# Designing an antibody Fv against XisI

The target is XisI from Cyanophyceae: MERLEYYRECIQKLLMEYSQGKTIDGEIDIEIIFDTQRDRYLLVNLGWNEHRRIYNCILHLEIKNGQIWIQRNQTDIKIAEKLVEIGIPKQDIILGLQPVYVREDTGFGVA

The starting Fv, with VH and VL each numbered sequentially: VH: QVQLVQSGAEVRKPGASVKVSCKASGDISSNYAVSWVRQAPGQGLEWMGGIIPYLDIINYAQAFQGRVTITANESTSTAYMELSSLRSEDTAIYYCARLDLSLLSLDYWGAGTLVTVSS VL: DIQMTQSPSTLSASIGDRVTITCRASEGISDYLAWYQQKPGKAPKLLIYKADKLQSGAPSRFSGSGSGTDFTLTISSLQPDDFATYYCQQYTNGIFTFGGGTKLEIK

In silico complex, binder last:
């Protein structure tokens, strides 16, 4: 399996695993948005809390220049650690939710 | 403690297939993977492939792509490796080993299954 | 798949010697490297994980070092129980590769 195809499989399966069975009061669901052509992978909370519309991206991963970017993580998943556990090199994991000067101290990639 | 118990020795003729089982018992966590590693007589270790069951991720070494099939049954904590189109060069001890995902390493090994391929 | 070149293939040493075994990866593998010890007729046993972490129960005379492509296993003072075959192993992108092994023999 090519490296980028492996990254796509890993991202999709990790996000699918998190999303399964996640319904809040039956009113809020997790919407799964996978674009494998542009390499954009999102989980979005979608629904209603009484009279309030809920629309909130809780996970946003993407592949850019052969590296996996974690752009948003509002979940309790340590997604970067999960990627390491399946063998993805730390240099190919970018903590995009952190400014560049912070990334230099994380042991992950800087871009 | 984890124990990996493998099925017994097998003898096969060239061109046949063999399927080896590996049952985990003891203090098994839900976040595990299983790898298959073989060792021909007098030779080194050769990884064949592995499975991460909870993600349904299966990887094969390029040398075995197309001949090996790895599966798992989570309800019985058992993994299987099937090698097809056997040749005399496939005579080896076949190990299963647990991948500890936090260590990125094979921390528990089965005792091995001898597979002999002879005409 | 990433190739692991392990050297030497055979090493003769005396009890009390300091012994060094090396592995080189064909491309960068970060610190995703382990070392195993195997005695005849036995399954391999994990010694070092993540390049330099000593596995629980392994003797403190074993140490690992390196990152990227070049890695070293060191035995600070060789003991009789250490005569065995040693393998390095990388785990990157879901694929494992072992080095060819180093047989450590009594001089």
């Amino acid at each position: 399996m090519e490296r980028l195809e492996y990254y796509r499989e890993c991202i999709q399966k990790l996000l699918m695993e998190y999303s399964q069975g996640k319904t809040i009061d039956g009113e809020i669901d997790i919407e799964i948005i996978f674009d494998t052509q542009r390499d954009r992978y999102l989980l979005v909370n979608l629904g209603w809390n009484e009279h309030r519309r809920i629309y909130n991206c809780i996970l946003h991963l993407e592949i850019k220049n052969g590296q996996i970017w974690i752009q948003r993580n509002q979940t309790d998943i340590k997604i970067a650690e999960k990627l390491v556990e399946i063998g993805i090199p730390k240099q190919d994991i970018i903590l995009g939710l952190q400014p560049v000067y912070v990334r230099e101290d994380t042991g992950f990639g800087v871009a | 403690q984890v124990q990996l118990v493998q099925s017994g020795a097998e003898v096969r003729k060239p061109g046949a297939s063999v399927k080896v089982s590996c049952k985990a018992s003891g203090d098994i966590s839900s976040n595990y993977a299983v790898s298959w590693v073989r060792q021909a007589p007098g030779q080194g270790l050769e990884w064949m492939g592995g499975i991460i069951p909870y993600l349904d991720i299966i990887n094969y070494a390029q040398a075995f792509q197309g001949r090996v099939t790895i599966t798992a049954n989570e309800s019985t904590s058992t993994a299987y490796m099937e090698l097809s189109s056997l040749r005399s060069e496939d005579t080896a001890i076949y190990y299963c080993a647990r991948l500890d995902l936090s260590l990125l390493s094979l921390d528990y090994w089965g005792a091995g299954t001898l597979v002999t391929v002879s005409s | 798949d990433i190739q692991m070149t392990q050297s030497p293939s055979t090493l003769s040493a005396s009890i009390g010697d300091r012994v060094t075994i090396t592995c080189r990866a064909s491309e960068g593998i970060s610190d995703y490297l382990a070392w195993y010890q195997q005695k005849p007729g036995k399954a391999p046993k994990l010694l070092i994980y993540k390049a330099d972490k000593l596995q629980s129960g392994a003797p403190s005379r074993f140490s690992g070092s390196g990152s990227g492509t070049d890695f070293t296993l060191t035995i600070s003072s060789l003991q009789p129980d250490d005569f065995a075959t040693y393998y390095c192993q990388q785990y990157t992108n879901g694929i494992f590769t072992f080095g060819g092994g180093t047989k450590l023999e009594i001089k």

All structures and binding effects described here are computed, and none has been measured.

## VL tyrosine 91 to threonine

Q: What happens when VL tyrosine 91, in CDR-L3, becomes threonine?

A: Predicted affinity falls sharply. The tyrosine hydrogen-bonds to the backbone of target Glu85 and lies against Ile86 and Gly87. With threonine, no reliable complex emerges, perhaps because it is too short to fill that space. The starting Fv remains the template, the best design so far.

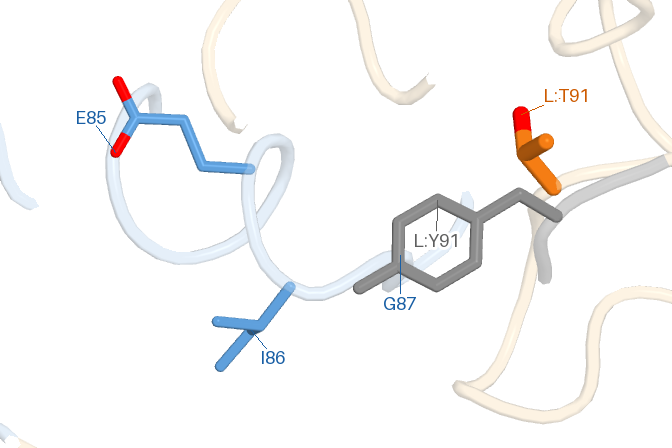
VL tyrosine 91 (old side chain, gray) to threonine (new, orange), overlaid on the earlier pose beside target Glu85, Ile86 and Gly87 (blue). In every panel, a dashed line is a polar contact in that particular model; the text follows the consensus of the predictions, so the two can differ.

## VH isoleucine 52 to glutamate, VH isoleucine 57 to leucine, VL asparagine 93 to glutamate

Q: How does the Fv fare with glutamates at VH 52 and VL 93, plus leucine at VH 57?

A: Computed binding goes down, and the Fv docks differently. Originally, VH Ile52 rests on target Ile86, while VL Asn93 meets target Tyr6 and Gly87. Now VH Glu52 forms a salt bridge with target Arg52, VH Leu57 contacts target Ile54, and VL Glu93 grazes target Tyr55. The original site may not welcome these charges, but no single mutation can be blamed.

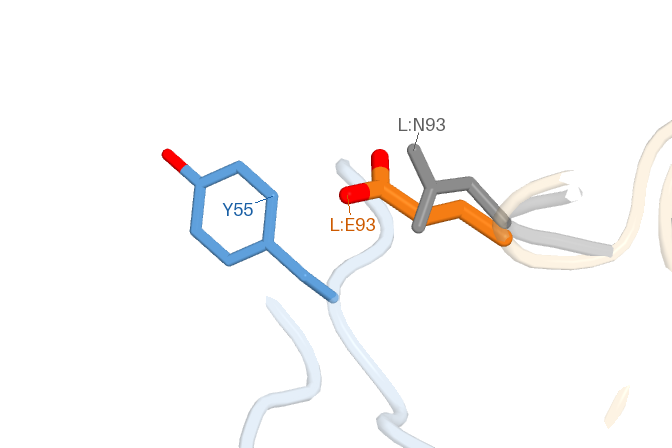
VL asparagine 93 to glutamate near target Tyr55, with the old binder overlaid on the new pose.

## VL tyrosine 32 to tryptophan

Q: What does tryptophan do in place of VL tyrosine 32, in CDR-L1?

A: It brings a steep fall in predicted affinity. The tyrosine covers target Val84 and the loop from Gly87 to Lys90, hydrogen-bonding to the backbone of Ile88 and Lys90. Tryptophan leaves the pose uncertain, so its double ring may be too bulky here.

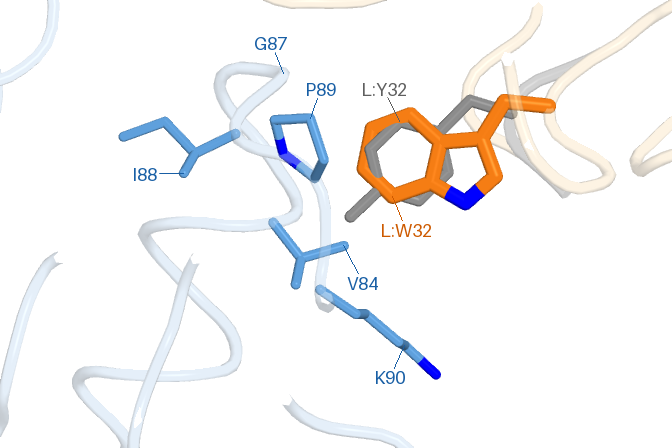
VL tyrosine 32 to tryptophan beside target Val84 and Gly87 through Lys90.

## VL asparagine 93 to tyrosine

Q: And if VL asparagine 93 becomes tyrosine?

A: Predicted affinity rises. Asparagine touches target Tyr6, whereas tyrosine lies against target Arg3, Tyr7 and Pro89 and hydrogen-bonds to Arg3. The backbone hydrogen bond with target Gly87 survives. A ring with a polar tip plausibly suits this mixed surface, outweighing a contact lost between VH Tyr54 and target Glu17. This design becomes the template.

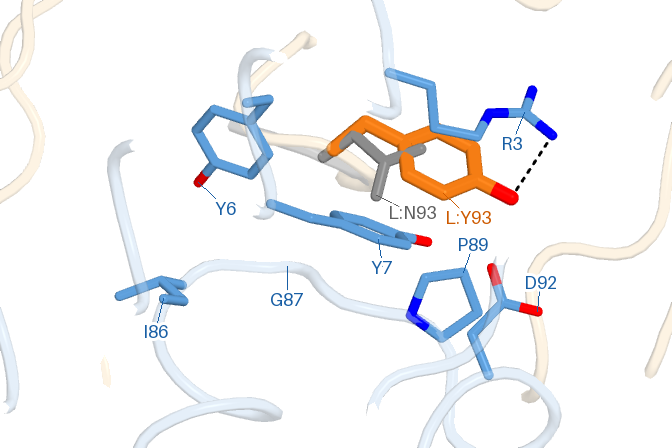
VL asparagine 93 to tyrosine among target Arg3, Tyr6, Tyr7, Gly87 and Pro89.

## VH tyrosine 54 to glutamine, VH leucine 101 to isoleucine, VL aspartate 31 to proline

Q: What comes of glutamine at VH 54, isoleucine at VH 101 and proline at VL 31?

A: Computed binding goes far down, with no dependable pose. In the template, VH Tyr54 only brushes the target, VH Leu101 rests on target Glu85, and VL Asp31 pairs with target Lys90. Proline cannot form that salt bridge, one possible cause among several.

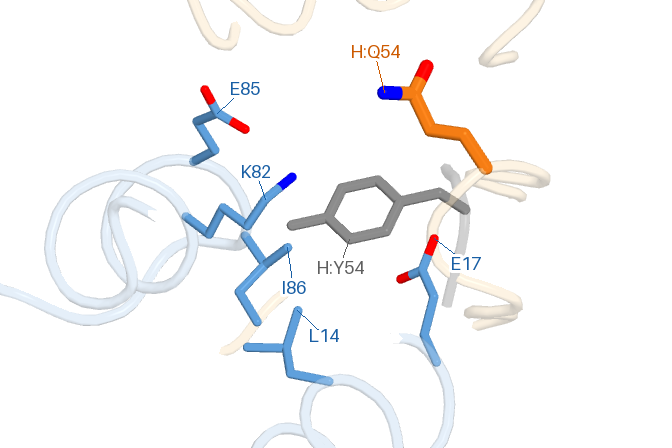
VH tyrosine 54 to glutamine near target Leu14, Glu17, Glu85 and Ile86.

## VH tyrosine 54 to alanine, VH leucine 55 to tyrosine, VL tyrosine 93 to leucine

Q: How do alanine at VH 54, tyrosine at VH 55 and leucine at VL 93 perform together?

A: Predicted affinity falls heavily, and the docking is unresolved. The template's VH Leu55 sits against target Lys13, Leu14 and Ile86, where a ring might not fit. VL Leu93 also lacks the hydroxyl for bonding to target Arg3. These effects cannot be separated.

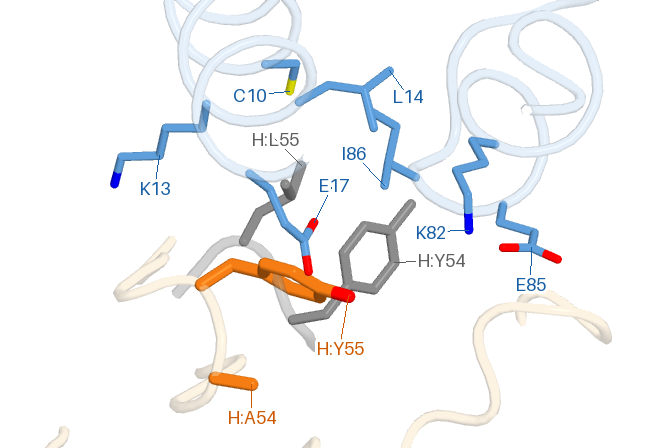
VH leucine 55 to tyrosine and tyrosine 54 to alanine, overlaid on the earlier pose near target Lys13, Leu14, Glu17 and Ile86.

## VH serine 102 to glycine, VL serine 30 to aspartate, VL phenylalanine 96 to leucine

Q: What follows from glycine at VH 102, aspartate at VL 30 and leucine at VL 96?

A: Computed binding goes up, and all three enter the template. Only VL 30 steadily touches the target: aspartate keeps serine's hydrogen bond to the Lys90 backbone but loses the one to Gln91. Elsewhere, VH Asn31 bonds to target Glu85 and VH Tyr54 regains target Glu17, while VL Tyr91 loses its bond to target Glu85 and VL Thr92 leaves target Pro89. Negative charge near the lysine may help, but the contacts give no clear explanation.

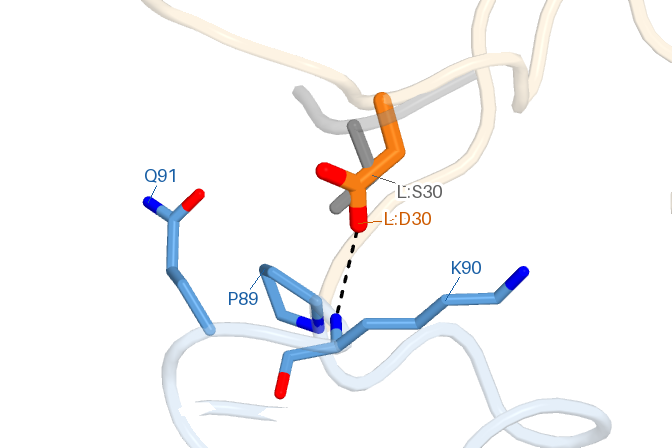
VL serine 30 to aspartate beside target Pro89, Lys90 and Gln91.

## VH isoleucine 58 to leucine, VH leucine 101 to valine, VL tyrosine 93 to arginine

Q: What is the effect of leucine at VH 58, valine at VH 101 and arginine at VL 93?

A: The fall in predicted affinity is large, and no credible complex forms. VH Ile58 hardly meets the target to begin with. Valine shortens the side chain resting on target Glu85, and arginine puts positive charge where tyrosine bonds to target Arg3. Either could contribute.

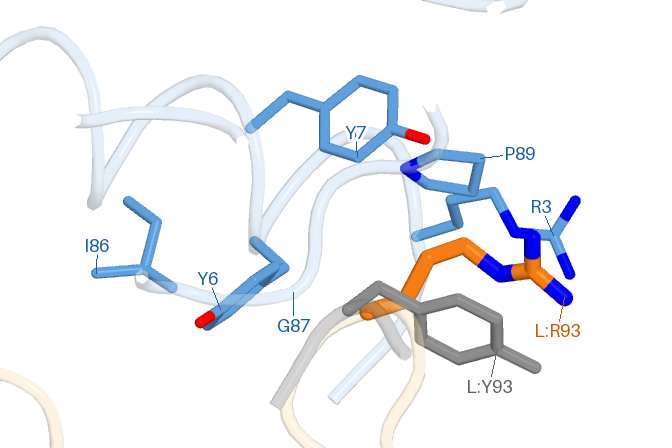
VL tyrosine 93 to arginine, overlaid on the earlier pose near target Arg3, Tyr6 and Gly87.

## VH leucine 55 to phenylalanine

Q: What if VH leucine 55, in CDR-H2, alone becomes phenylalanine?

A: Computed binding goes down steeply. Leucine nestles against target Lys13, Leu14 and Glu17, with a backbone hydrogen bond to Lys13. Phenylalanine merely skims Lys13 and Leu14, and VH Ile52 loses target Ile86. The rigid ring probably fits this helix face poorly.

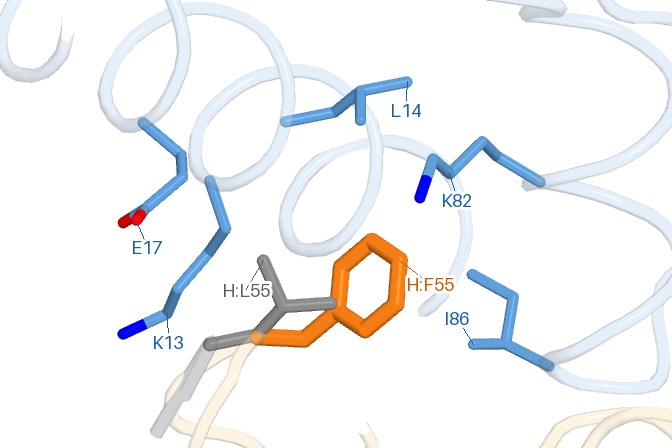
VH leucine 55 to phenylalanine beside target Lys13, Leu14, Glu17 and Ile86.

## VH leucine 55 to glutamine, VH asparagine 59 to tryptophan, VL tyrosine 93 to phenylalanine

Q: Where do glutamine at VH 55, tryptophan at VH 59 and phenylalanine at VL 93 lead?

A: They lead to much lower predicted affinity and an unsettled pose. Glutamine brings polarity near target Leu14, tryptophan adds bulk where asparagine meets target Tyr6, and phenylalanine lacks the hydroxyl for target Arg3. Which matters most is unknown.

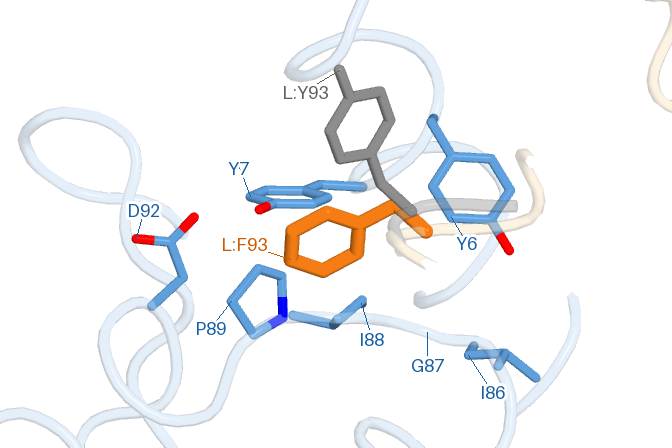
VL tyrosine 93 to phenylalanine, overlaid on the earlier pose near target Tyr6, Tyr7, Gly87 and Pro89.

## VL tyrosine 91 to histidine

Q: How does histidine compare with tyrosine at VL 91?

A: Predicted affinity falls. Tyrosine presses on target Ile86 and Gly87, which histidine only grazes, although VL Thr92 regains target Pro89. Together with the threonine result, this suggests a preference for a larger, less polar side chain.

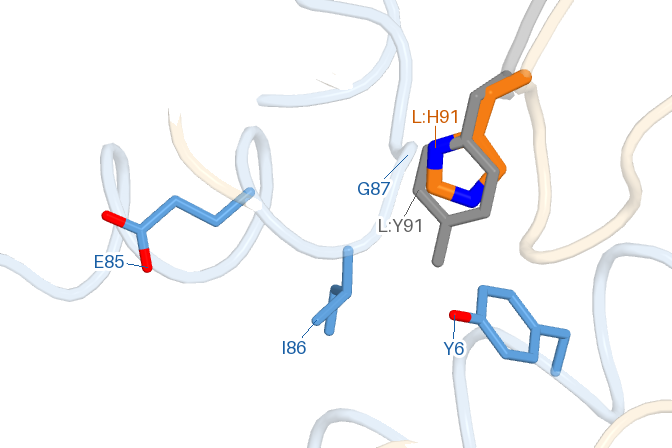
VL tyrosine 91 to histidine near target Glu85, Ile86 and Gly87.

## VH leucine 104 to asparagine

Q: What happens when VH leucine 104, in CDR-H3, becomes asparagine?

A: Computed binding goes a long way down. Leucine leans on target Glu85, while asparagine scarcely reaches it or Val84. VL Tyr32 also loses its hold on target Gly87 and Ile88. The leucine may both cover nonpolar atoms and brace the neighboring VL contacts.

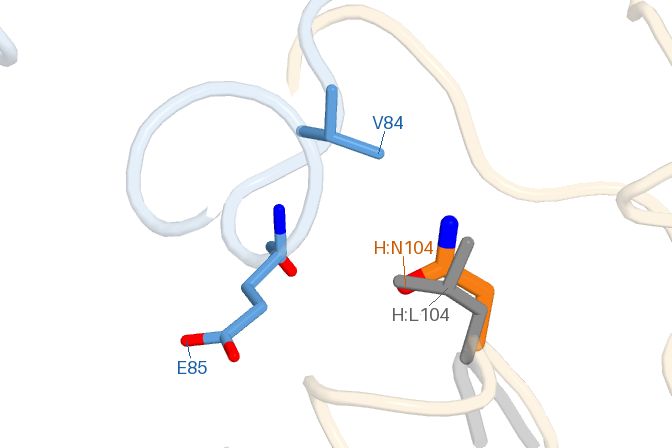
VH leucine 104 to asparagine beside target Val84 and Glu85.

## VL tyrosine 32 to methionine, VL tyrosine 91 to phenylalanine

Q: What results from methionine at VL 32 together with phenylalanine at VL 91?

A: Predicted affinity rises, making this the template. Methionine keeps tyrosine's packing on target Val84, Gly87, Ile88 and Pro89 without the hydrogen bond to Ile88. Phenylalanine touches target Ile86 and Gly87 more lightly than tyrosine does. Meanwhile, VH Tyr54 gains packing on target Lys13 and Leu14 and a hydrogen bond to Glu17, though VH Asn31, Ile52 and Leu55 each lose a contact. The pair may let the Fv settle differently, and neither mutation can be credited alone.

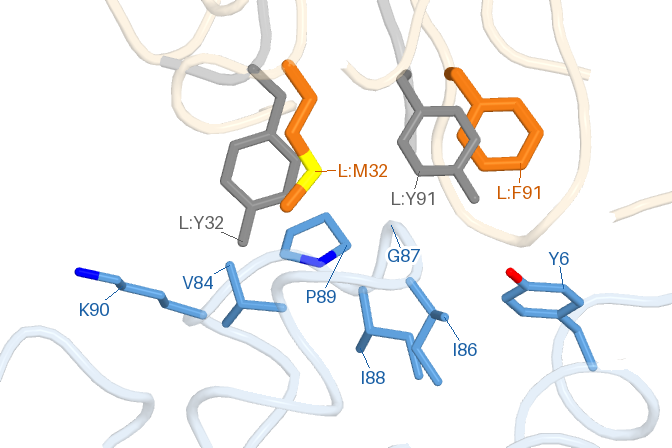
VL tyrosine 32 to methionine and tyrosine 91 to phenylalanine around target Val84 and Ile86 through Pro89.

## VH tyrosine 54 to threonine, VH isoleucine 57 to glutamate, VL glycine 28 to threonine

Q: How does a design fare with threonines at VH 54 and VL 28 and glutamate at VH 57?

A: Its computed binding goes down sharply. VH Thr54 keeps only target Ile86, losing tyrosine's contacts with Lys13, Leu14 and Glu17. Where isoleucine packs on target Met1, Tyr6 and Glu9, VH Glu57 keeps Met1 and faces Glu9's like charge. Lost packing and repulsion probably outweigh VL Thr28's new contact with target Gln91.

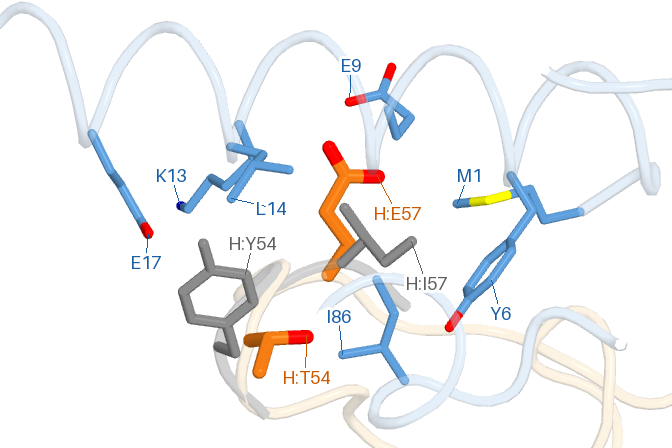
VH tyrosine 54 to threonine and isoleucine 57 to glutamate near target Met1, Glu9, Lys13, Glu17 and Ile86.

## VH isoleucine 57 to leucine

Q: What does changing only VH isoleucine 57 to leucine do?

A: Predicted affinity falls. Leucine keeps target Tyr6 and Glu9 but loses Met1. VH Tyr54 gives up its recently gained contacts, while VH Asn31, Ile52 and Leu55 recover theirs. The different branching seems to shift CDR-H2.

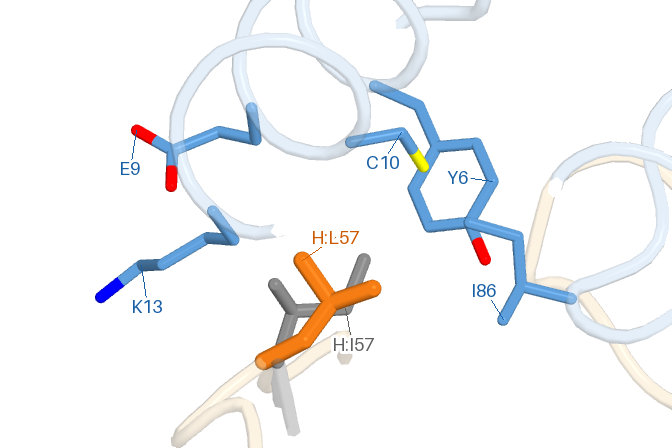
VH isoleucine 57 to leucine near target Tyr6, Glu9 and Lys13, with the old binder overlaid on the new pose.

## VL aspartate 30 to isoleucine, VL threonine 92 to valine

Q: What about isoleucine at VL 30 with valine at VL 92?

A: Computed binding goes far down. Isoleucine keeps aspartate's contact with target Pro89 but loses Lys90, including the hydrogen bond to its backbone. Valine only brushes Pro89, on which threonine rests, and VH Tyr54 again loses contacts. This edge of the site may favor polar groups, though the two mutations are not tested separately.

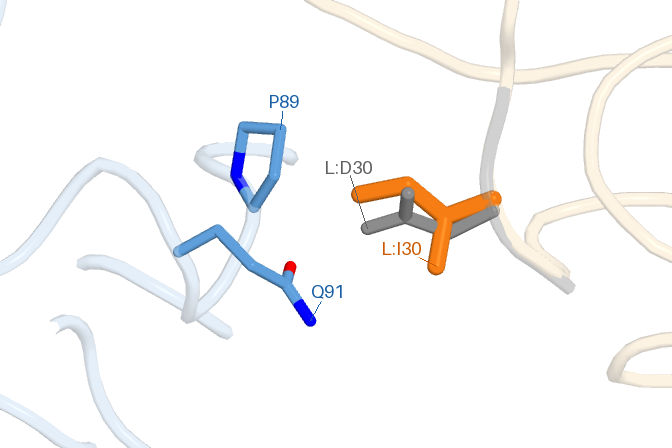
VL aspartate 30 to isoleucine near target Pro89 and Gln91, with the old binder overlaid on the new pose.

## The final design

The best design carries VH Gly102 and VL Asp30, Met32, Phe91, Tyr93 and Leu96. Its predicted affinity is far above that of the starting Fv, and its interface is modelled with confidence.

Its sequence is: VH: QVQLVQSGAEVRKPGASVKVSCKASGDISSNYAVSWVRQAPGQGLEWMGGIIPYLDIINYAQAFQGRVTITANESTSTAYMELSSLRSEDTAIYYCARLDLGLLSLDYWGAGTLVTVSS VL: DIQMTQSPSTLSASIGDRVTITCRASEGIDDMLAWYQQKPGKAPKLLIYKADKLQSGAPSRFSGSGSGTDFTLTISSLQPDDFATYYCQQFTYGILTFGGGTKLEIK

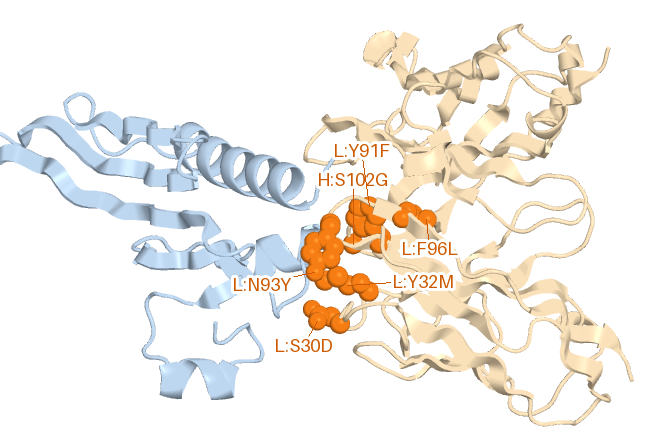
The whole final complex, with the target pale blue, the binder pale orange and side chains that differ from the start as orange spheres.

## What XisI wants from a binder

Around the target's Gly87 to Lys90 loop, the predictions favor tyrosine at VL 93, which bonds to the Gly87 backbone and reaches target Arg3, Tyr7, Pro89 and Asp92. They favor methionine at VL 32 paired with phenylalanine at VL 91, and polar residues at VL 30 and 92. VL Glu27 supplies a salt bridge to target Arg3.

Along the target's N-terminal helix, they favor VH Tyr54 across Lys13, Leu14 and Glu17, flanked by the aliphatic VH Leu55 and Ile57. Leucine is also preferred at VH 104.

The predictions argue against tryptophan at VL 32, phenylalanine at VH 55, smaller polar residues at VL 91, asparagine at VH 104 and even leucine at VH 57. Less certainly, because these mutations come in groups, they disfavor charges facing like charges at target Arg3 and Glu9.